A glutamine on a helix of the target, a metal-binding protein from Photobacterium, offers its amide for hydrogen bonding amid the hydrophobic and acidic side chains of the site studied here. The binder is a nanobody (VHH). All structures and effects on binding come from a structure prediction model, so they are presumably sensible estimates, but none has been measured.

Target sequence: MNTFHAHDILNLLIESDTPYTLATLKTEVVDKFGADATFYTCKLKDLSIEQLLQFFVEKNKVTINDDIVTANIANMCHH

Starting nanobody: QVQLQESGGGLVQPGGSLRLSCAASGDISGFQMLGWYRQSPGKQRELVATIIGRSFTNHVYSVKGRFTISRENAKNAWYLQMNSLKPEDTGVYYCHAIKNEDNQSWGQGTQVTVSS

This is the structural model for those sequences.
Amino acid sequence: MNTFHAHDILNLLIESDTPYTLATLKTEVVDKFGADATFYTCKLKDLSIEQLLQFFVEKNKVTINDDIVTANIANMCHH
Amino acid sequence: QVQLQESGGGLVQPGGSLRLSCAASGDISGFQMLGWYRQSPGKQRELVATIIGRSFTNHVYSVKGRFTISRENAKNAWYLQMNSLKPEDTGVYYCHAIKNEDNQSWGQGTQVTVSS
Repeated sequence: MNTFHAHDILNLLIESDTPYTLATLKTEVVDKFGADATFYTCKLKDLSIEQLLQFFVEKNKVTINDDIVTANIANMCHH
Repeated sequence: QVQLQESGGGLVQPGGSLRLSCAASGDISGFQMLGWYRQSPGKQRELVATIIGRSFTNHVYSVKGRFTISRENAKNAWYLQMNSLKPEDTGVYYCHAIKNEDNQSWGQGTQVTVSS
């Protein structure tokens, strides 16, 4: 099973010159990590990209507005 | 801030269908996440389905292909269409919403019973 750290997704968002929508982010994640990739955090494992996005919204790691996904850099830096 | 009210639960035979509705007291168009959870007797509340943003949906494996979450912003409502119901789907179903700044709202719950 291909599993990746949740921060890899935050890095995609931070490093992009153009905003991701949910749709374009899902496409990029499938292309880069594989359709069956899972993600982990310190406390959680085996997350799908959808479950990871749910976690990020719950923890205010991302903001989703009009389907545009933005990483909340201040929250990542403050731990 | 936003009050949530579920409706549409009831008693249904295995293989039957129900449609749950969640009505919000205010505008949901800007909410980041809308969802449905359920709780069976003696178990913890578990995720069933979510809408992330306007249309990006997630369904847990046990309901995939049978349940469909949808939203209707004009009515400040979202729905769970439940088809091919099984006894293990029995439980109290709660709607859930996440607004900006980590505010969460829960409904009071509606009973779904799948029994012969």

Numbering is sequential along each chain and follows no antibody scheme. In the starting complex, that glutamine, target Q54, forms a hydrogen bond with binder framework residue Y37 and touches M33 of CDR1. CDR1 also meets target V57, T63 and I64, CDR2 covers target L22, K26, E50 and D67, and CDR3 reaches target V57 and E58. Each mutant carries one swap and is compared with the reference, the best design so far, which is initially the starting nanobody.

The first mutant swaps F to N at position 56 in CDR2, where the ring lies against target L22, K26 and E50. It is expected to be a weaker binder. No reliable placement on the target emerges, perhaps because a short, polar amide cannot cover leucine and the hydrocarbon stems of the charged residues.

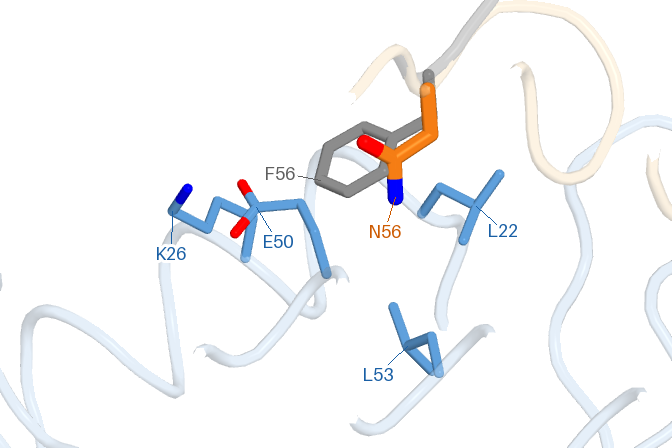
F to N at position 56, overlaid on the earlier pose, with the old side chain in gray, the new one in orange and target L22, K26, E50 and L53 in blue. Each close-up shows one of several predicted models, with close polar atoms joined by dashes; some don't hold up in repeat predictions, and the text doesn't count them.

Swapping N to V at position 58 alters a CDR2 residue that touches target E50. Predicted binding is essentially unchanged. Valine touches the same glutamate, which suggests that this contact does not require an amide. The reference keeps N58.

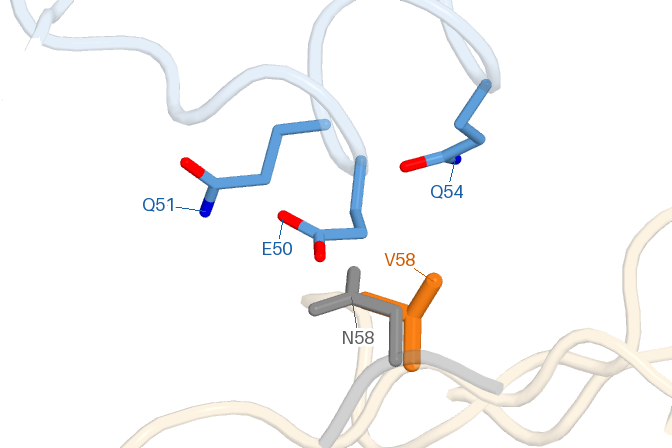
N to V at position 58, with target E50, Q51 and Q54.

In CDR3, D to N at position 102 removes a negative charge from a residue with no consistent target contact. The mutant is expected to bind about as well as the reference, which is retained. Asparagine finds no lasting partner either, so the position probably lies outside the working interface.

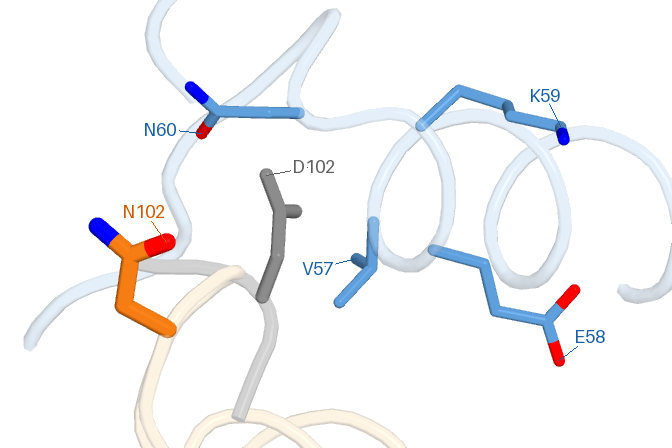
D to N at position 102, with target V57, E58, K59 and N60.

Another mutant swaps F to M at position 56, replacing the ring that meets target L22, K26 and E50. It is expected to be a much stronger binder and becomes the reference. Methionine keeps those contacts and also reaches target L53. Its flexible, nonpolar chain plausibly follows the surface between the helices more closely than a rigid ring, while supplying the hydrophobic cover that asparagine lacks.

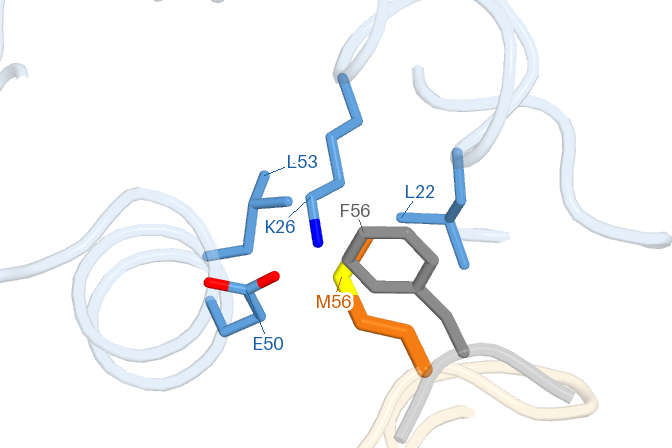
F to M at position 56, with target L22, K26, E50 and L53.

With M56 in place, G to E at position 53 adds a side chain where CDR2 only grazes target L22, I64 and D67. A much weaker binder is expected, and the arrangement of the complex becomes uncertain. Glutamate may be too large for the space, and its charge could be repelled by target D66 and D67.

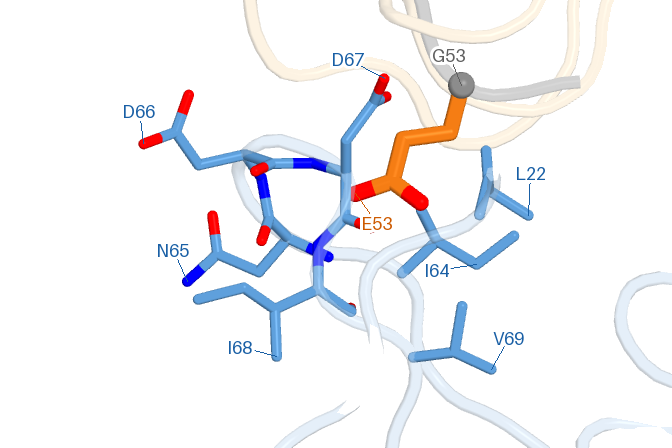
G to E at position 53, overlaid on the earlier pose near target L22, I64, D66 and D67.

Binder N58 now touches target E50 and Q51 and forms a hydrogen bond with Q54. Swapping N to Y at position 58 is expected to give a weaker binder. Tyrosine keeps the packing but bonds to target Q51 in place of Q54. Binder T50 also loses its bond to Q54, and binder M33 leaves target E58, although binder R54 gains a salt bridge with target D66. The ring seems to disturb the polar contacts around Q54 more than the salt bridge can offset.

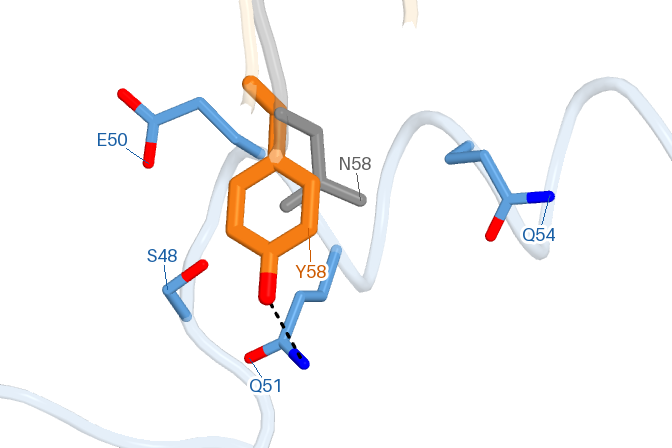
N to Y at position 58, with target S48, E50, Q51 and Q54.

The swap of I to Y at position 52 changes a CDR2 residue seated against target L22, L53 and Q54. This mutant is expected to be a far weaker binder. It has no dependable bound structure, and a likely explanation is that the long phenol side chain does not fit where the compact isoleucine sits.

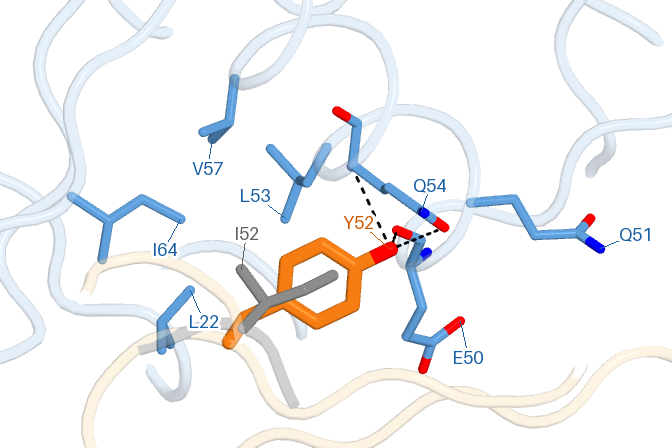
I to Y at position 52, among target L22, E50, L53, Q54, V57 and I64.

In CDR1, Q32 rests against target V57, T63 and I64 and forms a hydrogen bond with the I64 backbone. With Q to L at position 32, the nanobody is expected to be a much weaker binder and cannot be placed with confidence. Leucine is similar in size but has no polar group, so the bond to the target strand is probably an important anchor.

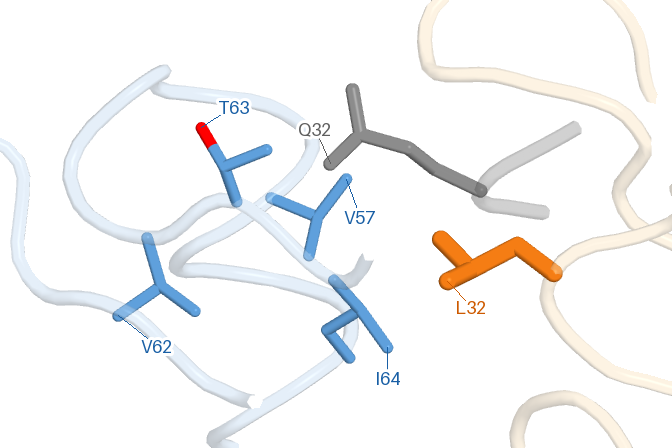
Q to L at position 32, with target V57, V62, T63 and I64.

Swapping T to F at position 50 replaces a CDR2 threonine that touches target Q54 and shares a hydrogen bond with it. The expected result is a weaker binder. Phenylalanine contacts target E50 and Q54 without that bond. Binder N58 loses its own bond to Q54, and binder M33 parts from target V57 and E58, while the salt bridge from binder R54 to target D66 appears. The added bulk apparently displaces its neighbors.

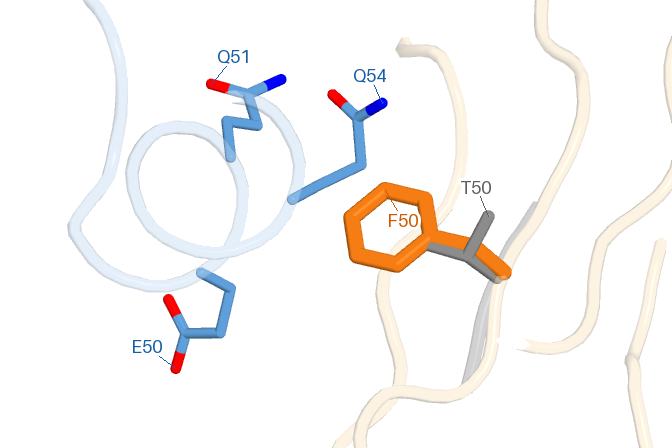
T to F at position 50, with target E50, Q51 and Q54.

The next mutant swaps M to L at position 33, where CDR1 lies across target Q54, V57 and E58. It is expected to be a stronger binder, and L33 joins M56 in the reference. Leucine touches the same residues. Elsewhere, binder I52 gains contact with target E50, and binder L47 loses contact with target Q54. These shifts do not clearly explain the gain, though the less flexible leucine may pay less to settle against the helix.

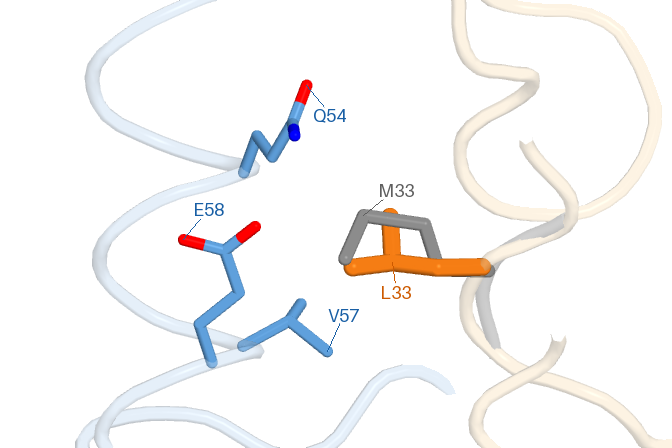
M to L at position 33, with target Q54, V57 and E58.

From this reference, L to Y at position 33 puts an aromatic ring where leucine meets target Q54, V57 and E58. A far weaker binder is expected. No well-defined complex is predicted, which suggests that a space suited to methionine or leucine cannot hold a broad ring with a polar tip.

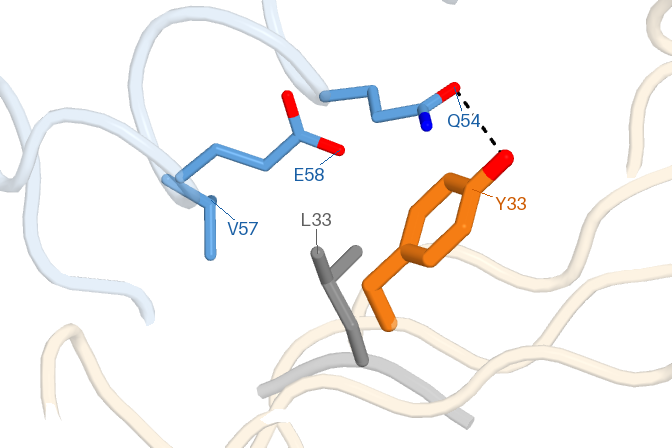
L to Y at position 33, with target Q54, V57 and E58.

In CDR3, I98 now makes only glancing contact with target E58. The mutant with I to R at position 98 is expected to be a stronger binder and takes over as the reference. Arginine lies along target V57 and E58, forms hydrogen bonds with their backbones and also bonds to target N60. Its length and hydrogen-bond donors likely suit the end of this helix, where backbone carbonyls tend to be exposed.

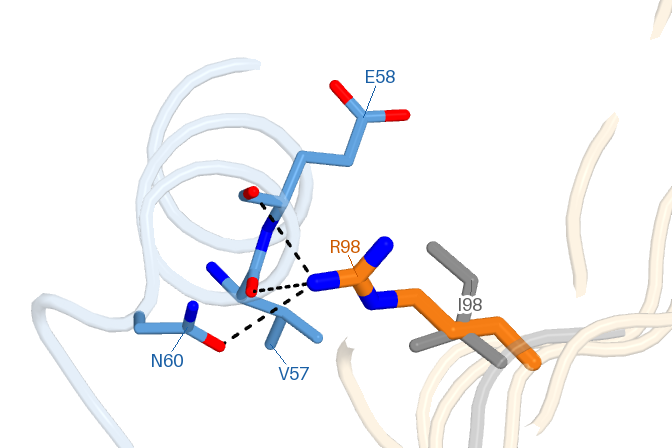
I to R at position 98, with target V57, E58 and N60.

Swapping R to Y at position 98 then replaces the arginine that engages target V57, E58 and N60. The mutant is expected to be neither a stronger nor a weaker binder, and R98 stays. Tyrosine retains only the packing and backbone bond with V57. Binder L33 gains contact with target E58, while binder Q32 loses its packing against target I64 and binder E101 separates from target N60. Reaching the V57 backbone may therefore matter more than carrying a positive charge.

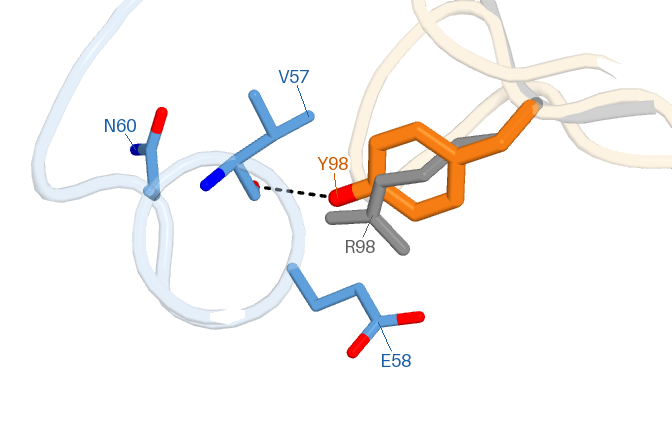
R to Y at position 98, with target V57, E58 and N60.

With T to N at position 50, an amide takes the place of the hydroxyl side chain bonded to target Q54. This is expected to be a weaker binder. Asparagine touches Q54 but forms no bond with it, and target N60 loses its bond to binder R98 and its packing with binder E101. Polarity alone seems insufficient, presumably because the bond depends on threonine's reach and geometry.

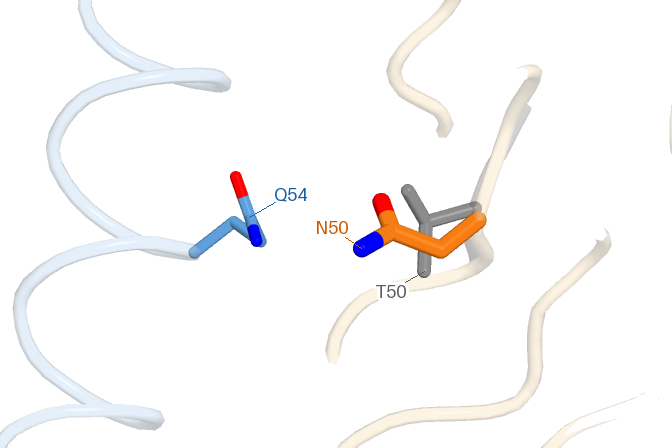
T to N at position 50, with target Q54.

The swap of E to P at position 101 concerns a CDR3 glutamate that touches target N60 and forms a hydrogen bond with it. Expected binding stays about level, so the reference stands. Proline preserves the contact, but N60 no longer bonds to this position or to binder R98. Those bonds appear to contribute little, as is common for exposed groups that water can satisfy.

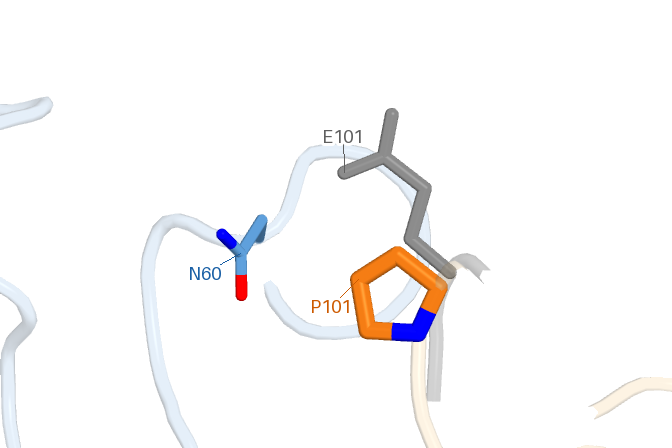
E to P at position 101, with target N60.

I to Y at position 52 is also tested in the reference carrying L33 and R98, where the isoleucine contacts target L22, E50 and Q54. Once again the mutant is expected to be a much weaker binder, with no trustworthy placement. The intervening swaps apparently create no room for the ring.

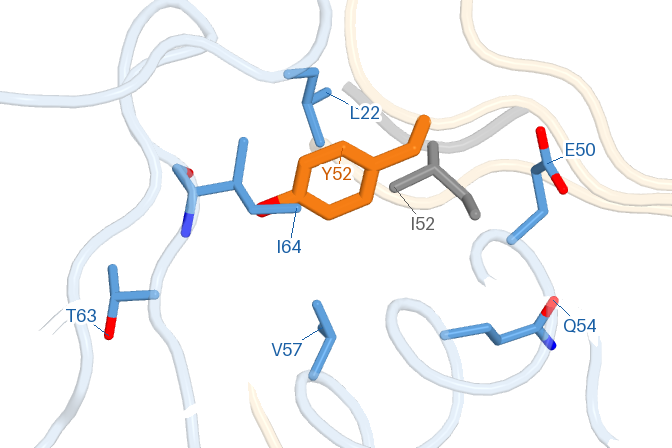
I to Y at position 52, overlaid on the earlier pose near target L22, E50, Q54, V57 and I64.

Swapping T to E at position 50 introduces a charge where threonine bonds to target Q54. A weaker binder is expected. The glutamate touches Q54 without a hydrogen bond. Binder S55 gains a bond to target D67, but binder Q32, I52 and R54 lose packing against target I64, Q54 and D67, respectively. Every replacement tried for T50 forfeits its bond, a likely shared cause, and here repulsion from the target's own E50 may add to the cost.

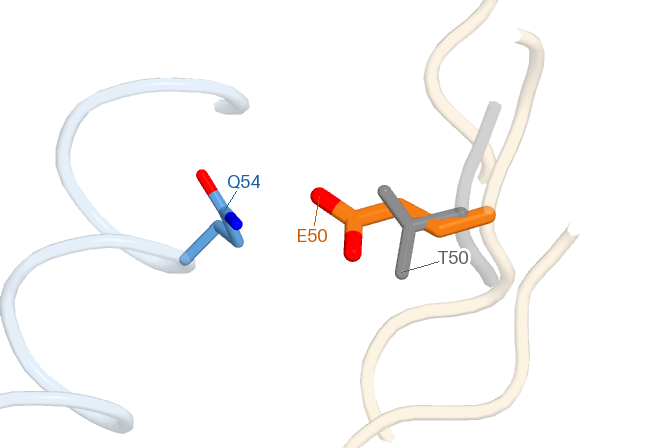
T to E at position 50, with target Q54.

The swap of I to L at position 52 moves a branch in the side chain that contacts target L22, E50 and Q54. The mutant is expected to be a far weaker binder. Leucine keeps L22 but trades the other partners for target L53, V57 and I64. Binder N58 loses its contact with target Q51 and its bond to Q54, and binder R98 loses its bond to the target V57 backbone. Although leucine finds hydrophobic neighbors, its shape seems to shift the nanobody away from useful polar contacts.

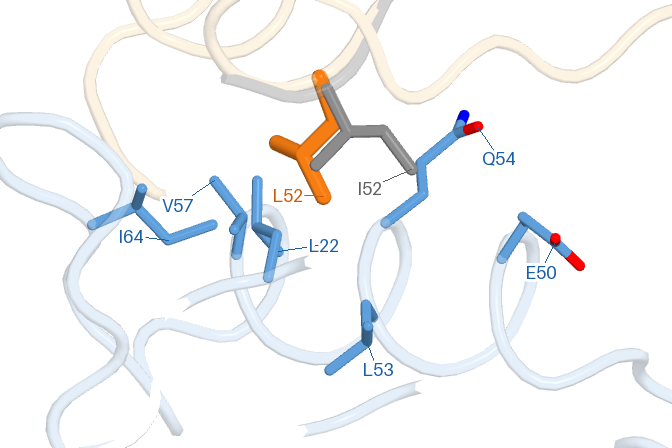
I to L at position 52, with target L22, E50, L53, Q54, V57 and I64.

In CDR2, T to N at position 57 changes a residue that only brushes target E50. This mutant is expected to be a weaker binder. Asparagine is just as marginal a contact, and binder Q32 loses its packing against target I64. The local contacts do not explain the outcome.

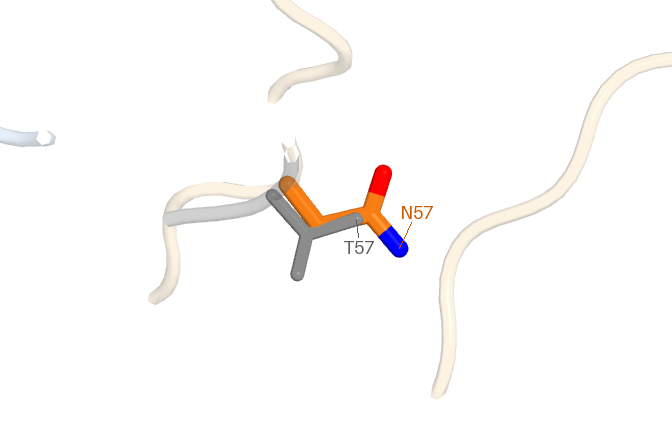
T to N at position 57, with no target residue near enough to be drawn.

The best design overall combines F to M at position 56, M to L at position 33 and I to R at position 98. It is expected to be a much stronger binder than the starting nanobody, and its interface is predicted with confidence.

Final nanobody: QVQLQESGGGLVQPGGSLRLSCAASGDISGFQLLGWYRQSPGKQRELVATIIGRSMTNHVYSVKGRFTISRENAKNAWYLQMNSLKPEDTGVYYCHARKNEDNQSWGQGTQVTVSS

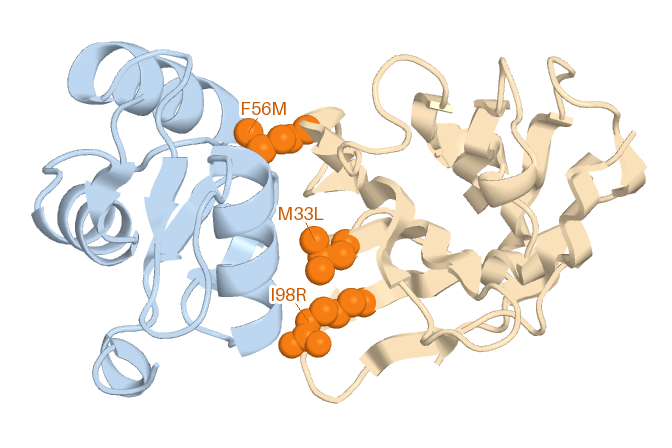
The whole final complex, with the target in pale blue, the binder in pale orange and the side chains that differ from the start as orange spheres.

Against this target, the predictions favor closely fitted aliphatic side chains bordered by well-placed hydrogen bonds. The nonpolar contacts come from a flexible methionine at binder position 56 against target L22 and L53, isoleucine specifically at 52 between target L22 and Q54, and leucine at 33 over target Q54 and V57. Target Q54 is best served by the small polar binder residues T50 and N58, although valine at 58 is tolerated in the starting design. The target backbone provides further anchors, at I64 for a glutamine at binder position 32 and at V57 for a long hydrogen-bond donor, arginine or tyrosine, at 98. Binder R54, never varied, pairs with the acidic target loop at D66 and D67, while binder positions 101 and 102 tolerate the swaps tried.

In the binder, the predictions argue against aromatic rings at 33, 50, 52 and 58, leucine at 32 or 52, a short polar residue at 56, glutamate in place of G53, asparagine at 57, and swaps that break the hydrogen bond between T50 and target Q54.